# A nanobody on the helical face of a FlgN family protein

The binder covered a helical surface of a FlgN family protein from Desulfurobacterium thermolithotrophum, where leucines and isoleucines lay among glutamates and lysines. It was a 120-residue nanobody (VHH), numbered here sequentially along its chain, as is the target.

Target sequence: MDVIKVLENFKSLLIKEKSLLIKGVIDEETTNELSQLEKKKLDILSELSQLDVKALKQYSSLLREIEQLNKEIESLILNNLHFIESILKEIFPERETVYGSDGKNLGEVSIFNRKI

Starting binder: QVQLQESGGGLVQAGGSLRLSCAASGSNFGLTTMGWYRQAPGKQRELLASIGIYGVTEYADSVKDRFTISRDNAKNTVYLQINSLKPEDTAVYYCNSKYDPLFGPVEEYWGQGTQVTVSS

Predicted starting complex, target first:
């Protein structure tokens, strides 16, 4: 594992996440990007959790940048309720059922009709 | 400190449905990963579903076709829709909240649980 590359990638994901939260555009592309960022961040956190704390301490300046970015992102999430709720509704549309017994998308039409 | 209160359990016939709710207190609900677990008598507690801050979900294979997790951050509430219920779904269902800050201790909380009983 190349620790500095993993940390630089994490920083890049946080920068992208912050930009999406600041723009606040509600569309399918933004929703998909935030979902992908959540998955990628979880993967990186899993990788980092396997490291000895000593291996991380040598990158303290980069870790402080990451911590600051994360705090800014948390503030944006907590203060931007309408945007976050809209993202959640885009991922979980108001369909009658998300999936039937076999995973088919059964209720899509009714949800779209109510939005109109 | 976070407190979790489950509701919506009860007795239901096989093939029926219930919607479980979990109301959370706390200012950081939008930063938490929420989850639903269950524990049947004599069994270990098992993860059923989880939902992240941007809505990414994971489901146990045993329930993915029948259960749906969702969240409403305006109400500080997470839901579990449980459909096509079977007698083997009889258990206490628990809500879980997890906040994992990068540079602090993980904060994990559990609700008291709500009983779901499925009769044949």
């Amino acid at each position: 594992m190349d620790v500095i590359k993993v940390l630089e990638n994490f920083k890049s994901l946080l920068i992208k996440e912050k930009s999406l939260l600041i723009k606040g555009v509600i569309d399918e592309e933004t929703t998909n990007e935030l979902s992908q960022l959540e998955k990628k961040k979880l993967d990186i956190l899993s990788e980092l959790s396997q490291l000895d704390v000593k291996a991380l301490k040598q990158y303290s300046s980069l870790l402080r940048e990451i911590e600051q970015l994360n705090k800014e992102i948390e503030s944006l999430i907590l203060n931007n309720l309408h945007f976050i709720e809209s993202i959640l509704k885009e991922i979980f549309p108001e369909r009658e059922t998300v999936y039937g017994s076999d995973g088919k998308n059964l209720g899509e039409v009714s949800i779209f009709n109510r939005k109109i | 400190q976070v407190q979790l209160q489950e509701s919506g359990g009860g007795l239901v016939q096989a093939g029926g449905s219930l919607r479980l709710s979990c109301a959370a207190s706390g200012s950081n609900f939008g930063l938490t990963t929420m989850g639903w677990y269950r524990q049947a008598p004599g069994k270990q507690r098992e993860l059923l579903a989880s939902i992240g801050i941007y809505g990414v979900t994971e489901y146990a294979d045993s329930v993915k076709d029948r259960f749906t997790i969702s969240r409403d951050n305006a109400k500080n509430t997470v839901y579990l829709q449980i459909n096509s219920l079977k007698p083997e779904d009889t258990a206490v269902y628990y809500c879980n909240s997890k906040y994992d800050p990068l540079f602090g201790p993980v904060e994990e909380y559990w609700g008291q649980g709500t009983q779901v009983t499925v009769s044949s």

Every structure and every effect on binding described here was computed, not measured. Each candidate was made from the incumbent, the best design up to that point, and ranked against it.

## CDR2 and the surface around target Glu38

Changing binder valine 56 to glycine produced a candidate that ranked higher and became the incumbent. The valine had packed against target Ser35, Glu38 and Lys39, with a backbone hydrogen bond to Glu38. Glycine only grazed Ser35, and the binder adopted a different pose. Losing contacts does not explain a gain, but a smaller, more flexible residue may have let the loop settle better.

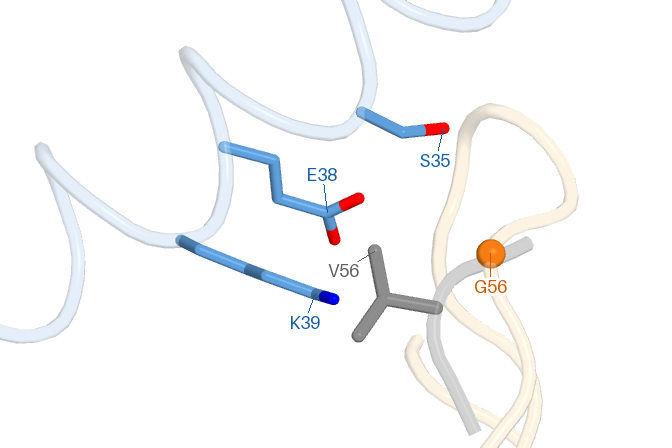
Valine 56 to glycine near target Ser35, Glu38 and Lys39, with the old side chain gray, the new residue orange and target residues blue. Only one of the repeated predictions is pictured each time, with dashes for its possible hydrogen bonds; the text counts only contacts that most of the models share.

Tyrosine 54 to leucine, glycine 56 to phenylalanine and glutamate 58 to valine together ranked far lower. Binder Tyr54 had hydrogen-bonded to target Glu17 and packed against Glu17, Leu21, Leu34, Ser35, Glu38 and Ile77, while the other two positions made only glancing contact. No reliable pose emerged. Loss of the tyrosine, crowding at 56 or loss of charge at 58 could each have contributed.

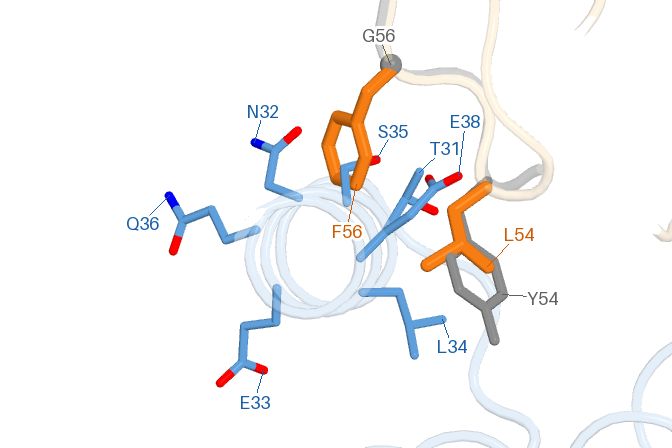
Tyrosine 54 to leucine and glycine 56 to phenylalanine, overlaid on the earlier pose near target Leu34, Ser35 and Glu38.

On its own, glutamate 58 to leucine ranked lower. The binder's glutamate had only brushed target Lys39; leucine kept no consistent contact, and the pose shifted. A negative charge near that lysine was probably useful even without close pairing.

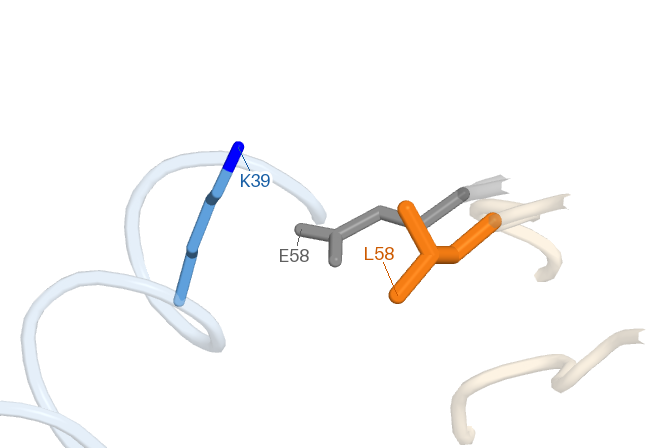
Glutamate 58 to leucine beside target Lys39.

The candidate combining glycine 52 to proline, tyrosine 54 to arginine and leucine 102 to glutamate ranked far lower. Binder Gly52 had skimmed target Glu38, and Leu102 in CDR3 had rested on target Phe10, Ile66 and Glu67. The binder could no longer be placed with confidence. Proline restricts the backbone, and both new charges replaced side chains with greasy neighbors, so no single cause could be picked out.

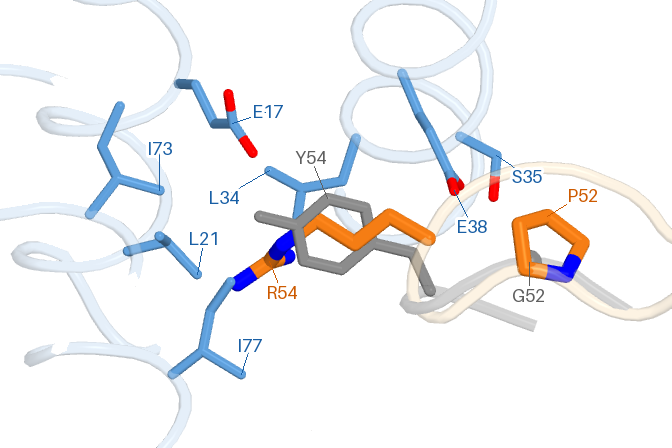
Tyrosine 54 to arginine and glycine 52 to proline, overlaid on the earlier pose near target Glu17, Leu34 and Glu38.

## The large side chains of the three loops

Phenylalanine 103 to valine ranked far lower. The binder's ring had packed against target Leu63, and with valine the predicted pose became uncertain. Valine is also hydrophobic, so the position appeared to need the reach or broad face of the ring.

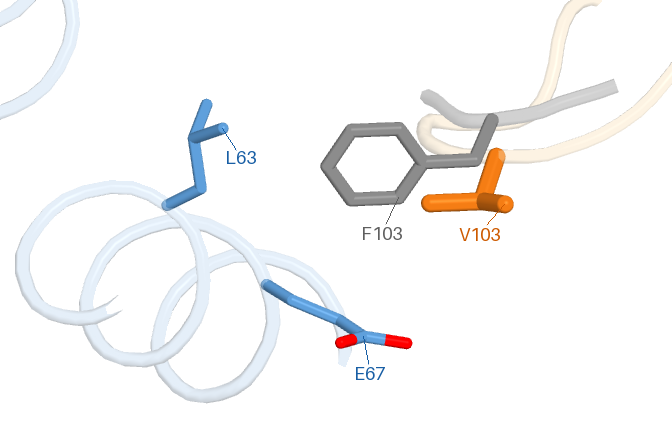
Phenylalanine 103 to valine, overlaid on the earlier pose beside target Leu63 and Glu67.

With tyrosine 54 to alanine as its only change, the next candidate ranked far lower. No dependable pose remained. A methyl group can neither hydrogen-bond to target Glu17 nor span Leu21, Leu34 and Ile77, which suggested that the tyrosine anchored CDR2.

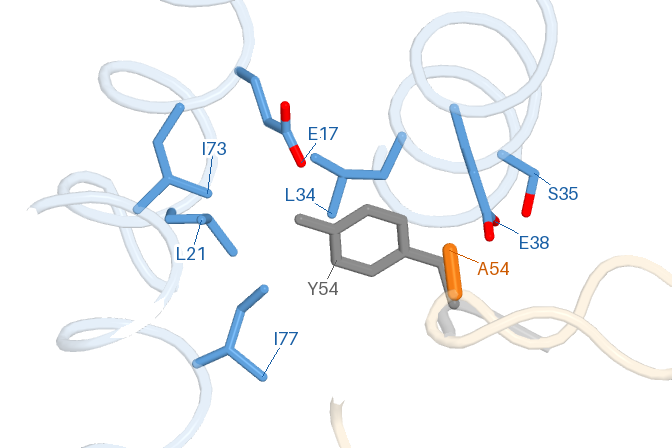
Tyrosine 54 to alanine, overlaid on the earlier pose among target Glu17, Leu21, Leu34 and Ile77.

In CDR1, leucine 31 to arginine ranked far lower. The leucine had lain against target Glu74, Ile77 and Leu78, whereas arginine found no lasting partner. The pose moved, and binder Leu102 lost its packing on target Glu67. Despite the nearby glutamate, this patch seemed to favor a nonpolar side chain over a positive charge.

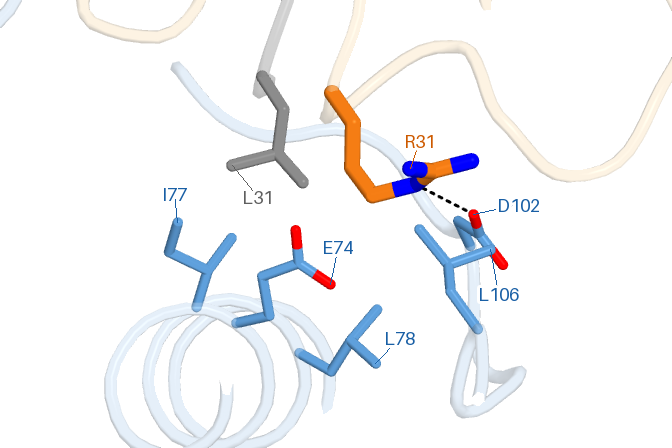
Leucine 31 to arginine near target Glu74, Ile77 and Leu78.

## Target Lys39 and the surface under CDR3

Threonine 32 to arginine, glutamate 58 to aspartate and leucine 102 to alanine ranked higher as a set, and all three were carried forward. Binder position 32 had no stable contact before or after. Asp58 formed a salt bridge with target Lys39, which the longer glutamate had merely approached. Ala102 sat on target Asn70 instead of Phe10, Ile66 and Glu67. In the shifted pose, binder Asp100 gained packing on target Leu45, and binder Phe103 on target Ile66. The salt bridge and a less crowded CDR3 were both plausible, unseparated causes.

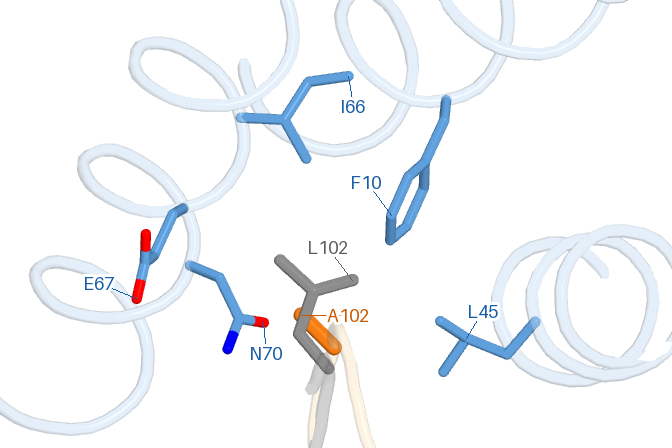
Leucine 102 to alanine among target Phe10, Ile66, Glu67 and Asn70.

Serine 27 to glycine, glycine 30 to lysine and aspartate 100 to asparagine left the ranking about level, and were not kept. Binder position 27 lost its light touch on target Leu78. Lys30 grazed target Ile77 and Leu78 as glycine had, and also Asn80, while position 100 traded target Leu45 for Leu42. As the pose shifted, binder Asn28 packed on target Leu78 and the Gly56 backbone hydrogen-bonded to target Ser35, with no net benefit.

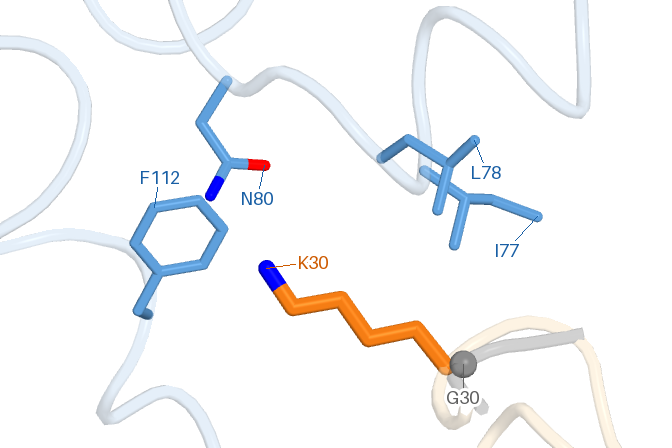
Glycine 30 to lysine near target Ile77, Leu78 and Asn80.

A candidate carrying glycine 30 to arginine, aspartate 100 to tyrosine and valine 106 to proline ranked higher and took over as incumbent. Binder Arg30 still only skirted target Ile77 and Leu78, and position 106 held no regular contact in either form. Tyr100 covered target Leu42 as well as Leu45, and an adjusted pose brought binder Phe103 onto target Phe10 and Leu48. An aromatic ring suits leucines better than a carboxylate does, and proline may have stiffened the loop, but neither change was tested alone.

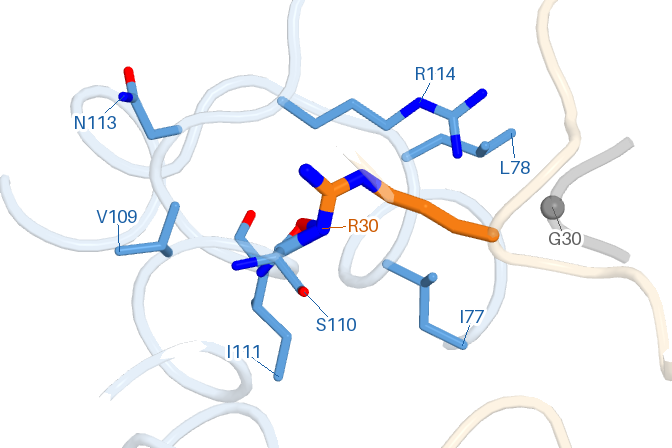
Glycine 30 to arginine near target Ile77 and Leu78.

## The rim at target Leu78 and the central contacts

Arginine 30 to tyrosine ranked lower. The ring packed against target Ile77, Leu78 and Leu81, more closely than arginine had. However, the pose shifted, separating binder Leu31 from target Leu78 and binder Tyr54 from target Leu21. New packing at the rim apparently came at the expense of more valuable contacts.

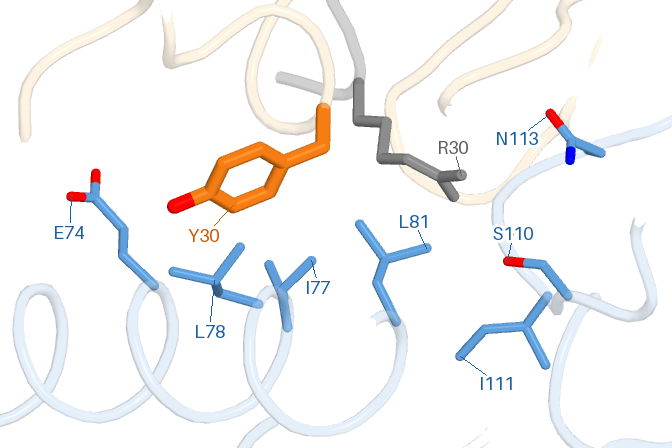
Arginine 30 to tyrosine beside target Ile77, Leu78 and Leu81.

The ranking was essentially unchanged by serine 27 to tryptophan. The binder's new indole rested on target Leu78, which serine had scarcely reached. Extra contact at this edge seemed to be worth little, and the incumbent stayed.

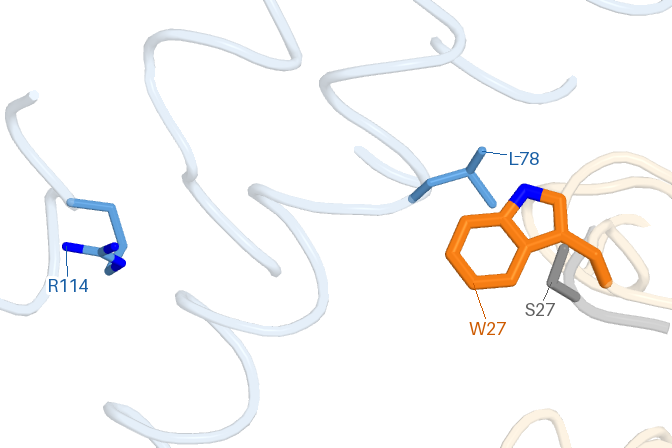
Serine 27 to tryptophan near target Leu78 and Arg114.

Tyrosine 54 to serine ranked far lower. In the incumbent, the tyrosine hydrogen-bonded to target Glu17 and packed on Glu17, Leu21, Leu34 and Ile77; serine gave no trustworthy pose. A hydroxyl alone was not enough, presumably because the ring both supplied the packing and carried that hydroxyl out to the glutamate.

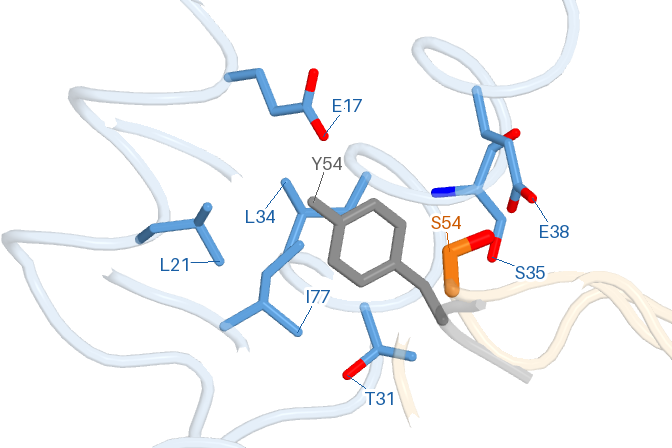
Tyrosine 54 to serine, overlaid on the earlier pose among target Glu17, Leu21, Leu34 and Ile77.

For arginine 30 to alanine, the rank was about the same, so arginine was retained. The pose shifted, and alanine lightly touched target Ile77 and Leu78, as arginine had, along with Leu81. This suggested that the arginine side chain had contributed little to the earlier gain that included it.

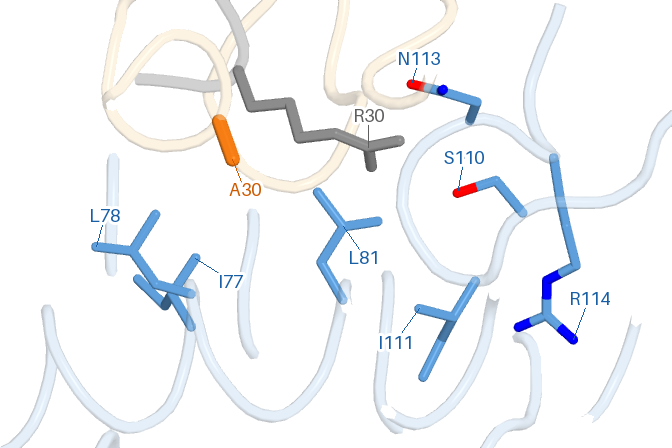
Arginine 30 to alanine near target Ile77, Leu78 and Leu81.

Made together in CDR3, tyrosine 99 to lysine, tyrosine 100 to aspartate and alanine 102 to leucine ranked lower. Binder Tyr99 had packed on and hydrogen-bonded to target Glu74, and lysine replaced neither interaction. Asp100 gave up the packing on target Leu42 and Leu45 and lay near the like charge of Glu38. Leu102 packed on target Phe10, Lys41, Leu42 and Leu45, with a backbone hydrogen bond to Asn70.

In the altered pose, binder Asn28 gained contact with target Leu78, and binder Tyr54 with target Ser35 and Glu38. But the salt bridge from binder Asp58 to target Lys39 broke, and binder Phe103 left target Phe10 and Leu48. The losses seemed to outweigh the gains, though no one change could be blamed.

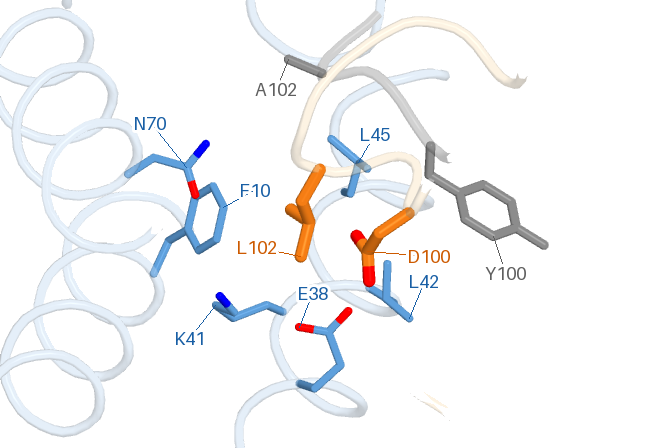
Alanine 102 to leucine and tyrosine 100 to aspartate, with the old binder overlaid on the new pose near target Phe10, Glu38, Leu42 and Leu45.

Serine 27 to alanine ranked about even with the incumbent and was not adopted. The pose shifted and the binder's faint contact with target Leu78 at this position disappeared, again suggesting that it mattered little.

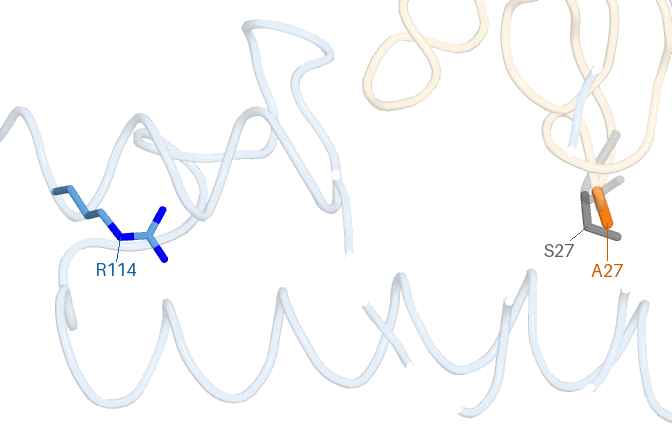
Serine 27 to alanine near target Arg114.

## The whole interface

The best design was the incumbent carrying Arg30, Arg32, Gly56, Asp58, Tyr100, Ala102 and Pro106. It ranked far higher than the starting binder, and its interface was predicted with confidence.

Final binder: QVQLQESGGGLVQAGGSLRLSCAASGSNFRLRTMGWYRQAPGKQRELLASIGIYGGTDYADSVKDRFTISRDNAKNTVYLQINSLKPEDTAVYYCNSKYYPAFGPPEEYWGQGTQVTVSS

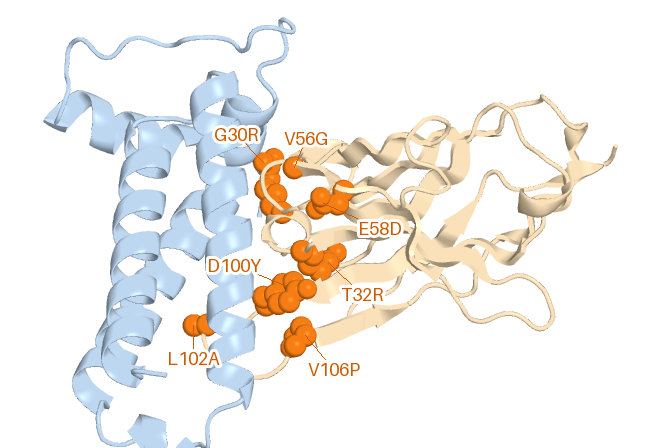
The final complex, with the target pale blue, the binder pale orange and side chains that differ from the start shown as orange spheres.

The predictions favored three binder side chains present from the outset, each very costly to replace alone. Tyr54 paired a hydroxyl for target Glu17 with a ring for Leu21, Leu34 and Ile77. Phe103 offered a large hydrophobic face to target Phe10, Leu48, Leu63, Ile66 and Glu67. Leu31 supplied nonpolar packing on target Glu74, Ile77 and Leu78.

Around these, the models preferred glycine at binder position 56, whose backbone finally hydrogen-bonded to target Ser35, and an acid at 58 facing target Lys39. Support for Tyr99 on target Glu74, Tyr100 over target Leu42 and Leu45, and a small Ala102 on target Asn70 came only from combined changes. Binder position 27 tolerated both small and large residues.

The predictions argued against shrinking binder positions 54 or 103, putting arginine at 31, removing the charge at 58, or adding a ring at 30 that gained rim contacts while loosening the anchors.